Editing a minibinder against a Chloroflexota protein

The target was a lysidine-tRNA(Ile) synthetase C-terminal domain-containing protein from Chloroflexota: MPQLAKGGKWVFGWTVVGPDGVAPIPPAAFDEYGFQPGEPVIFLRGSKRSGGAGVARRETLNWCRVPLFKRAFGESVIDKNRRVIFPPRAGFREGERLLVVRGSGWALGFVQRGPIYEEALRHPELEVFSA

The starting binder had 78 residues: SLSPASQILIAGIRHDARELKQSDYADDPEVLKEFMEQVGKEAKLTKAETQYYLDKLEANGGDRADVEEFLEFVVRSQ

A model of the two together, with the target as the first chain:
Amino acid sequence: MPQLAKGGKWVFGWTVVGPDGVAPIPPAAFDEYGFQPGEPVIFLRGSKRSGGAGVARRETLNWCRVPLFKRAFGESVIDKNRRVIFPPRAGFREGERLLVVRGSGWALGFVQRGPIYEEALRHPELEVFSA
Amino acid sequence: SLSPASQILIAGIRHDARELKQSDYADDPEVLKEFMEQVGKEAKLTKAETQYYLDKLEANGGDRADVEEFLEFVVRSQ
């Protein structure tokens, strides 16, 4: 799994937003973040630079010294096919590609724009996950 | 030498500081402030000790170097 830029974030691949905001989580990211089907996850607002959203297990945020719940805008339950449902407030459109990155140990990043996104466009070997 | 409880506390604080640096919130002054306040409470710093570093952070517009200086103080206070 490549680190696309010097000192940059690890990239898991692309996800394509499907109908009703459904999006698959790349298997490697799913395993790394300890997601499980049926477990509640919290959506966190992305940065202005990168847009998008973070996805964190509710349990992870309960133990975090940083009060990330203040940045929450929604929640979902991961289904048996490793998919989340982004709420309309996320502002994602059907067919939109999000770059899935290691945002932090707390939250998996789904990035809409910015330097790592632009670099990833130059890497056609990156896997694309769709519903 | 540090007690086992202090060693666990410091390790957890350092872990979360690293995660914060890597996060989308690394340069958000409110997030940095809230982190420092929580650390100060857990480390049993006086309000004056914590406030000194919070004032520096605010004056410098949320500079990460001020967070690192605060964490060094926290470690030495244990």

The site combined a loop stretch around target R45 and S47, a segment from R65 to R71, and a loop from G103 to W106. The binder met it with its first two helices and the loop between them. All structures and changes in binding described here were computed, and none was measured.

At the start, binder D16 and E42 formed salt bridges with target R65, while D28 paired with target R71 and E34 with target K70. Binder L20 and F35 lay against target V66, and Y25 against target L68 and R71. Each round edited the working design, meaning the best one so far, and was compared with it.

Given E19D and E42K in round 1, the binder was predicted to bind worse. In the first helix, E19 had hydrogen-bonded to the backbone of target G105 and rested against W106. In the second, E42 had paired with target R65. The variant could not be placed reliably, but aspartate may have been too short for the hydrogen bond, and lysine would have brought a positive charge up to an arginine. The starting design was kept.

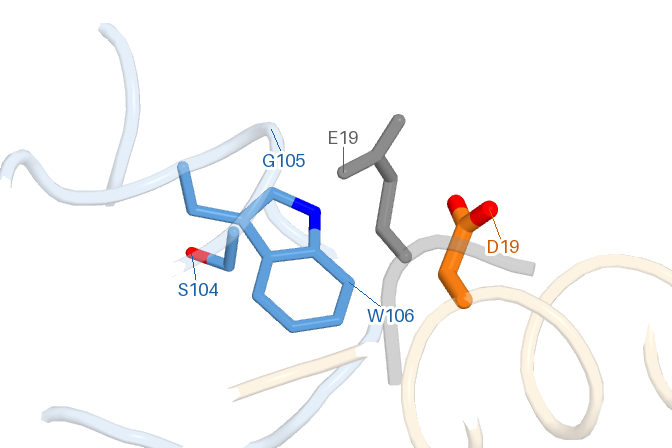
E19D beside target S104, G105 and W106, with the old side chain gray, the new one orange and target residues blue, as in all the close-ups. Each close-up shows one of several predicted models, with close polar atoms joined by dashes; the text follows the consensus of the predictions, so the two can differ.

In round 2, L20E with Y25L was unfavorable for predicted binding and was dropped. Binder L20 had covered target V66 and W106, a greasy surface poorly suited to a charge. Y25, in the loop, had also hydrogen-bonded to the backbone of target R45, which a leucine side chain cannot do. No dependable complex emerged, and either edit could have been responsible.

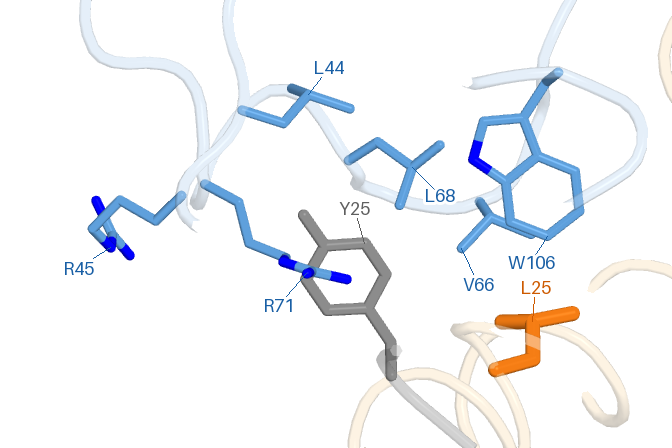
Y25L with target L44, R45, V66, L68, R71 and W106.

Relative to the working design, G12A and E42R in round 3 made the modelled interaction weaker. The backbone of binder G12, in the first helix, had hydrogen-bonded to target R65, and a methyl group may have crowded that approach. Arginine at 42 again put a like charge where a salt bridge to R65 had been. The pose was uncertain, so both explanations remained inferences, and neither edit was kept.

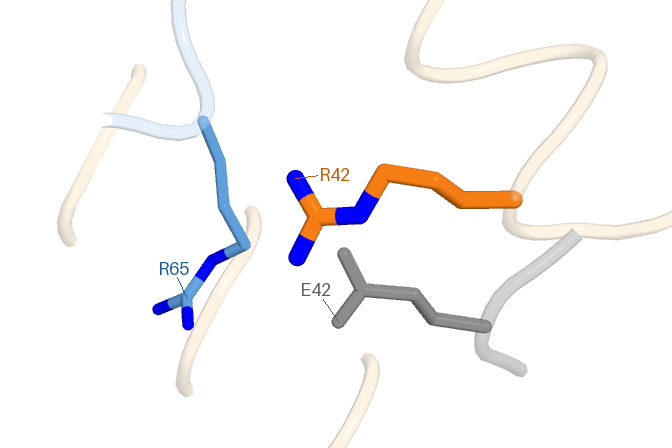
E42R next to target R65.

With Q22S and D24I in round 4, the binder was expected to bind about as well as before. At the end of the first helix, Q22 had made a backbone hydrogen bond to target K9, whereas serine only grazed K9 and G103. In the loop, D24 had leaned on target S47, and I24 bonded to it through its backbone. Binder Y25 gained contact with target R45 and G46, while E34 lost its packing against K70. These shifts may have cancelled out, and the working design stayed.

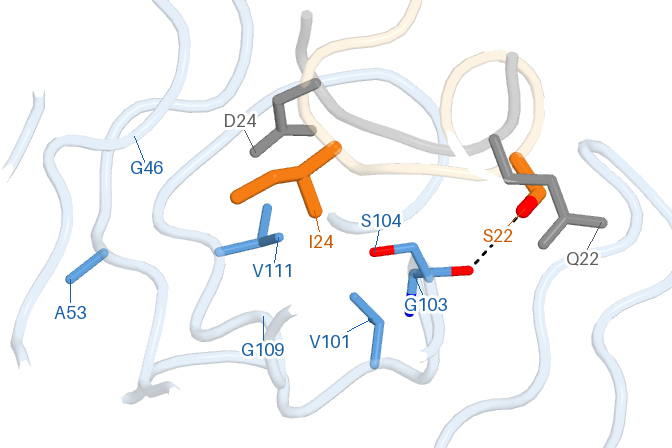
D24I and Q22S among target residues including G46, G103 and S104.

V31A, in round 5, was favorable for predicted binding. The valine, in the second helix, had pressed against target R71, while alanine only brushed R71 and V66. Elsewhere, binder S23 gained contact with target W106, and D24 with G46. The smaller side chain may have let the neighboring loop settle closer to the target. V31A entered the working design.

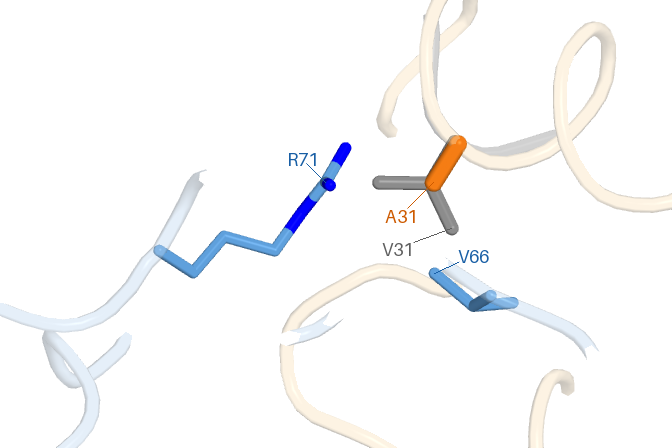
V31A near target V66 and R71.

In round 6, I13S and E34K made the computed interaction much weaker and were discarded. Binder I13, in the first helix, had lain against target R65. E34, in the second, had sat on target P67 and by now formed salt bridges with both K70 and R71. The variant had no trustworthy pose. A lysine facing two positive residues was a plausible cause, though serine also offered less nonpolar surface to R65.

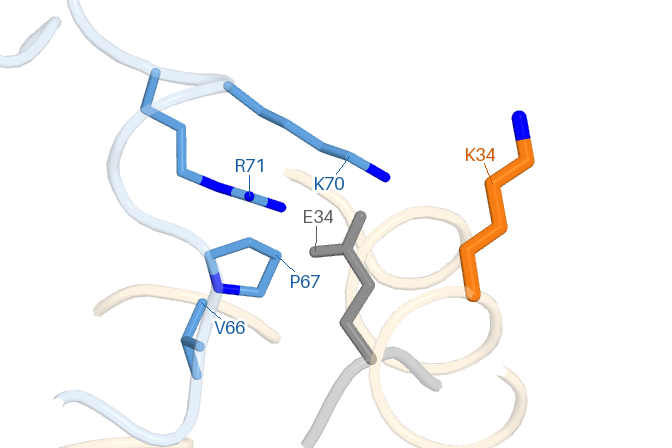
E34K, laid onto the earlier design's pose, with target V66, P67, K70 and R71.

Given E34R and F35L in round 7, the binder was predicted to bind far worse. Arginine reversed the same charge opposite target K70 and R71, while leucine replaced a ring that had rested on target R65 and V66. The new contacts could not be established, but both variants with a positive residue at 34 had now fared badly, which suggested repulsion. The pair was dropped.

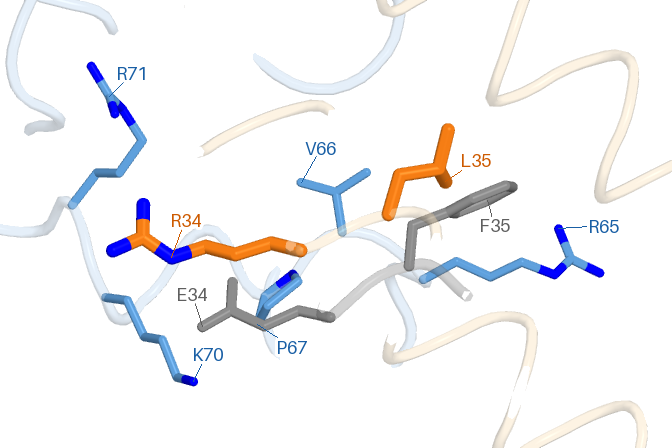
E34R and F35L with target R65, V66, P67, K70 and R71.

In round 8, F35L with D66S was favorable for predicted binding, and both edits were carried forward. Binder L35 touched target R65 and V66 just as phenylalanine had. Binder position 66, in the fourth helix, had no lasting contact before or after. The contacts therefore did not explain the gain, and neither edit could claim it alone. Still, leucine was evidently tolerated, which pointed to E34R as the trouble in round 7.

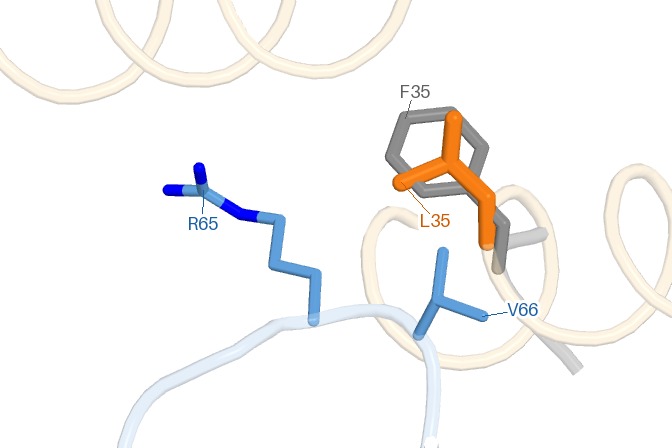
F35L beside target R65 and V66.

Relative to the working design, E19P and S23R in round 9 made the predicted interaction much weaker. Proline could not supply the side-chain hydrogen bond from binder E19 to target G105, and it tends to disrupt helices. In the loop, S23 had only skimmed target S104, and arginine may have been too bulky there. With no reliable placement to separate these possibilities, both edits were set aside.

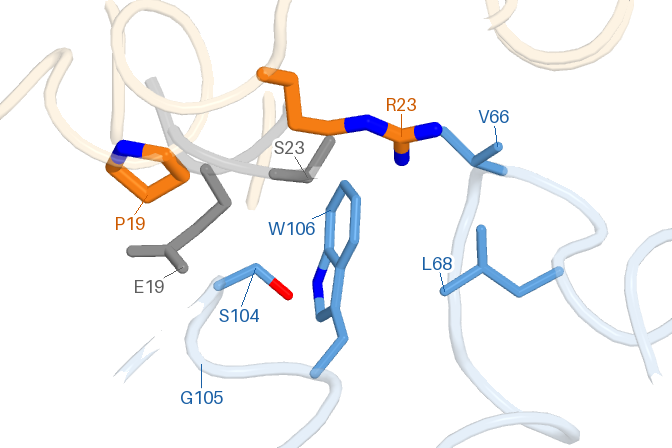
E19P and S23R, laid onto the earlier design's pose, with target V66, L68 and S104 to W106.

With D27E in round 10, the binder was expected to bind far worse. D27, in the binder's loop, had made no consistent contact, and the longer glutamate reached a salt bridge with target R49. The contacts did not account for the loss, although aspartate might have been helping to shape the loop. An added salt bridge was thus no guarantee of improvement, and D27 stayed.

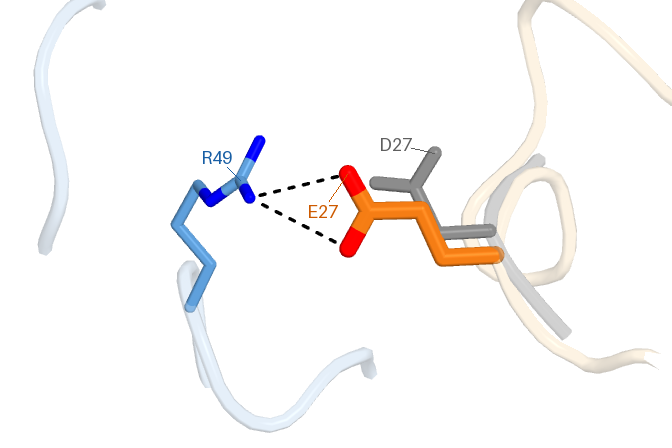
D27E next to target R49.

I13E with Q22N, in round 11, was strongly unfavorable for predicted binding. Both first-helix residues had been making only light contact, I13 with target R65 and Q22 with target K9, G103 and S104. A glutamate near R65 might have seemed complementary, but that arginine already had two acidic partners, and asparagine is a poorer helix former than glutamine. The complex was too uncertain to identify a cause, and neither edit was kept.

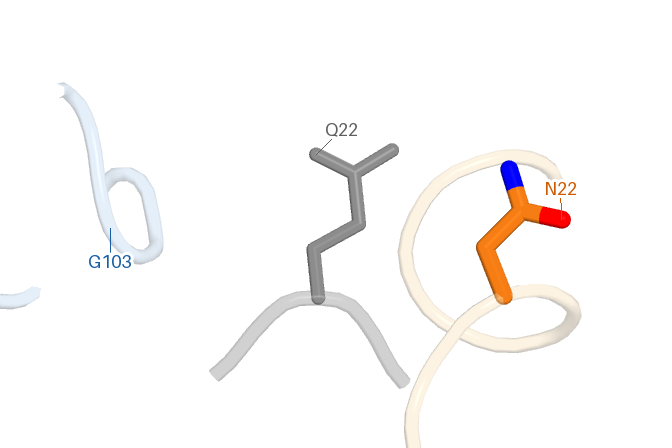
Q22N, laid onto the earlier design's pose, near target G103.

In round 12, S6D and Q22K made the modelled interaction stronger. Binder position 6, early in the first helix, stayed clear of the target. Where Q22 had made only glancing contact, K22 lay against target S104, formed a backbone-to-backbone hydrogen bond with it, and bonded through its backbone to target K9. Binder Y25 lost contact with target L68. The new contacts made lysine the likelier contributor, though this round did not isolate it. Both edits joined the working design.

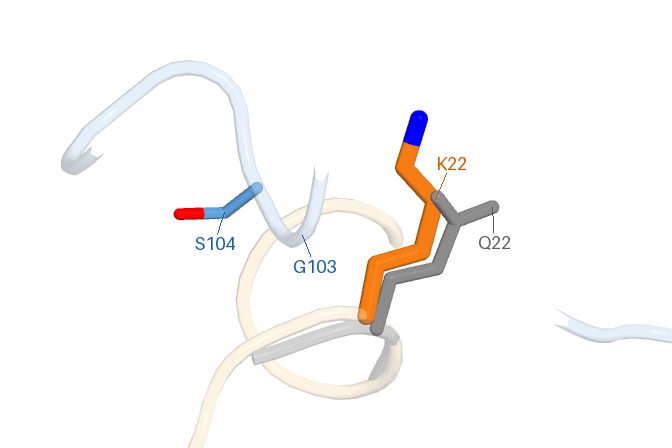
Q22K beside target G103 and S104.

Given E37Q and K56L in round 13, the binder was predicted to bind much as it had. The edits removed one charge from the second helix and one from the third, at positions that did not engage the target in either form. The working design was unchanged.

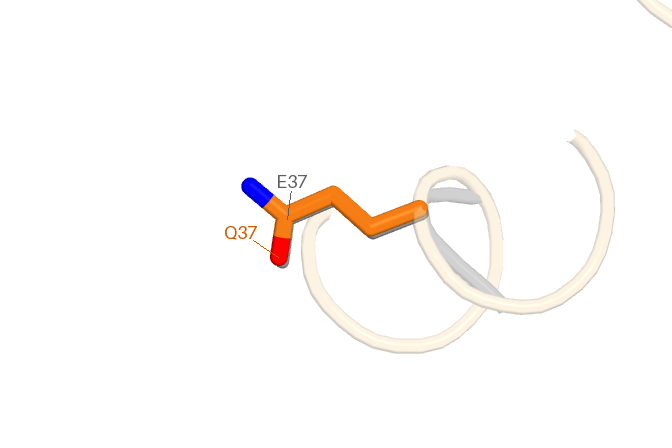
E37Q, with no target residue close enough to be drawn.

A59K, in round 14, was roughly neutral for predicted binding and was not adopted. Neither alanine nor lysine at this third-helix position held a contact with the target, so the added charge presumably faced solvent.

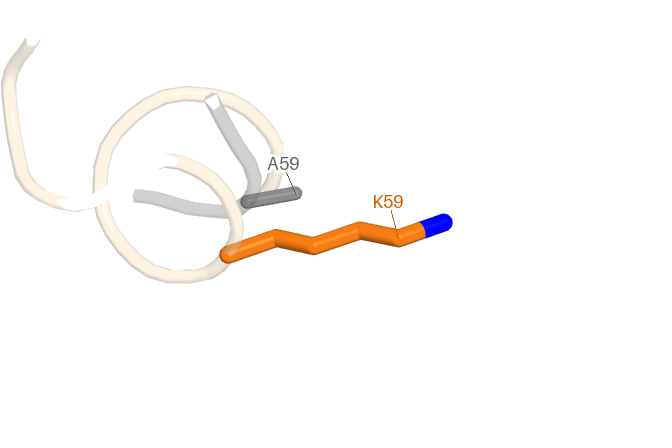
A59K, with no target residue near enough to show.

Relative to the working design, the reversions K22Q and L35F in round 15 made the computed interaction weaker. Binder Q22 kept the backbone bond to target K9 but lost both contacts with S104. F35 touched target V66 as well as R65, where leucine had by then touched only R65, and binder D16 gained packing against R65. Those additions apparently did not offset the loss, so K22 and L35 remained.

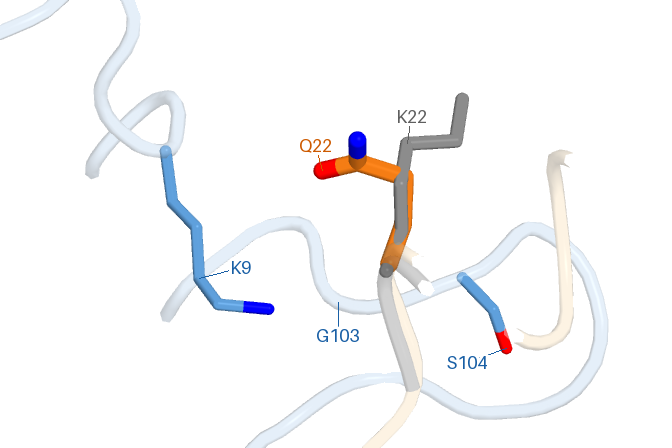
K22Q with target K9, G103 and S104.

With K22Q alone in round 16, the binder was expected to bind far worse. Again the bond to target K9 survived while the S104 contacts vanished. Binder S23 also came away from target W106, although Y25 regained L68. This isolated the value of lysine, which was retained, and suggested that its long side chain helped seat the helix end against the target loop. The milder loss in round 15 also cautioned against assuming that leucine beat phenylalanine at 35.

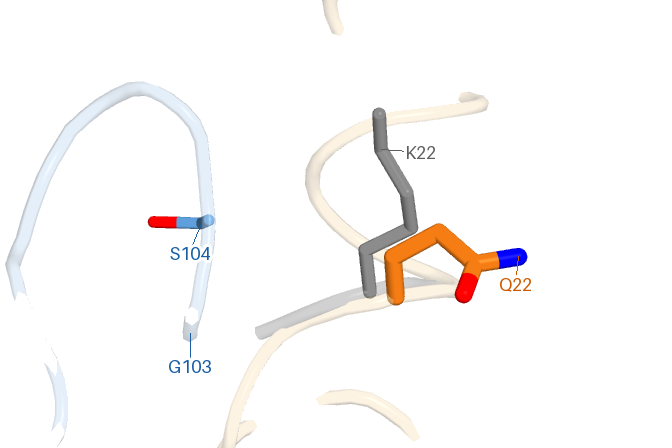
K22Q beside target G103 and S104.

In round 17, D24N with A31L was strongly unfavorable for predicted binding and was dropped. Binder D24 had rested on target G46 and S47, and A31 had lightly touched target V66 and R71. No convincing pose was found. Crowding by leucine seemed the likelier cause, because shrinking position 31 had helped in round 5 and an uncharged residue at 24 had been tolerated in round 4.

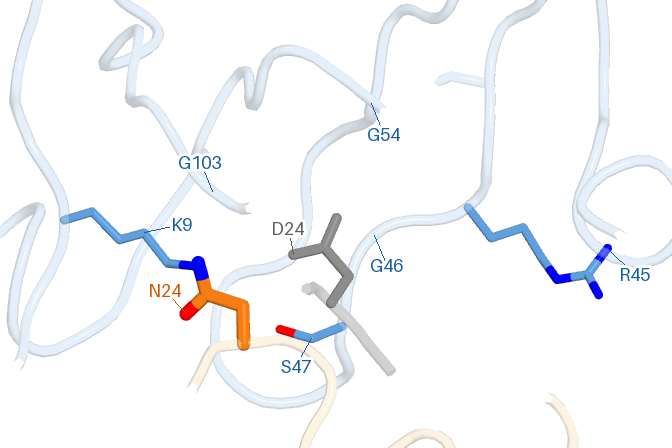
D24N, laid onto the earlier design's pose, among target residues including R45, G46 and S47.

L32K and R64D, in round 18, made the predicted interaction stronger, and both were kept. Neither binder position, 32 in the second helix or 64 in the fourth, had a steady target contact before or after. Elsewhere, binder D16 gained packing against target R65, and Y25 against L68. The effect was probably indirect, perhaps a small shift in the helices, and could not be assigned to one edit.

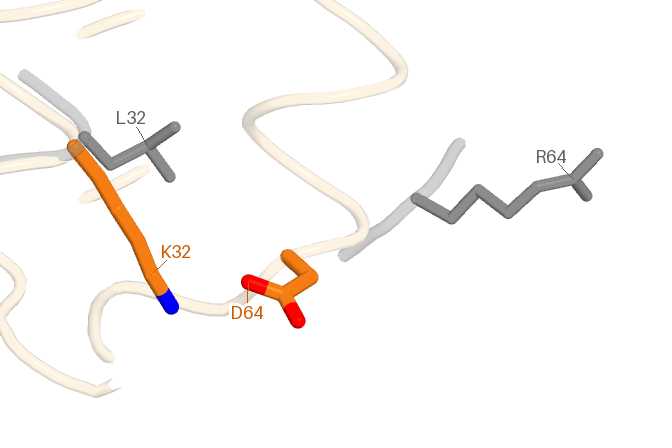
L32K and R64D, with no target residue close enough to be drawn.

The best design overall came from round 18 and carried S6D, Q22K, V31A, L32K, F35L, R64D and D66S. It had a confidently modelled interface and was predicted to bind far better than the start.

Its sequence was: SLSPADQILIAGIRHDARELKKSDYADDPEAKKELMEQVGKEAKLTKAETQYYLDKLEANGGDDASVEEFLEFVVRSQ

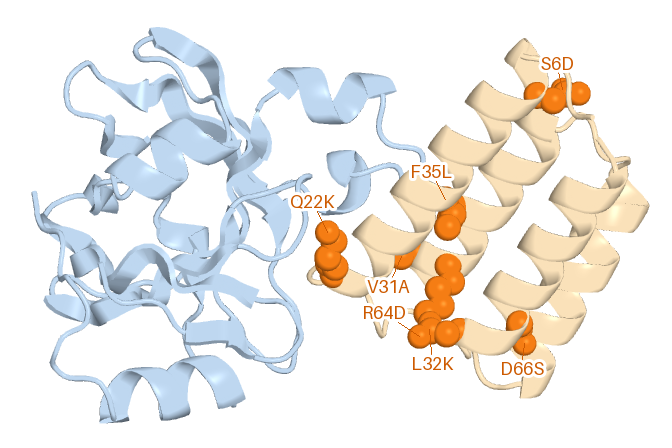
The whole final complex, with the target pale blue, the binder pale orange and the side chains that differ from the start as orange spheres.

Taken together, the predictions favored a binder that met this target's positive charges with acids: D16 and E42 at target R65, D28 at R71, and E34 at K70 and R71. Around target R65 they retained the backbone bond from binder G12, along with packing from I13, Q38 and a hydrophobic residue at 35. The target's S104 to W106 loop was best served by glutamate at binder 19, leucine at 20 and lysine at 22, while Y25 supplied both a ring for target L68 and R71 and a hydrogen bond to the R45 backbone. Single edits gave the clearest support to lysine at 22, a small alanine at 31 and aspartate at 27.

The predictions disfavored lengthening D27, even to gain a salt bridge. They also argued against positive residues at binder 34 or 42, bulk at 31, a charge at 20, polar replacements for I13, and the loss of E19 or Y25, although each of these was tested only alongside another edit.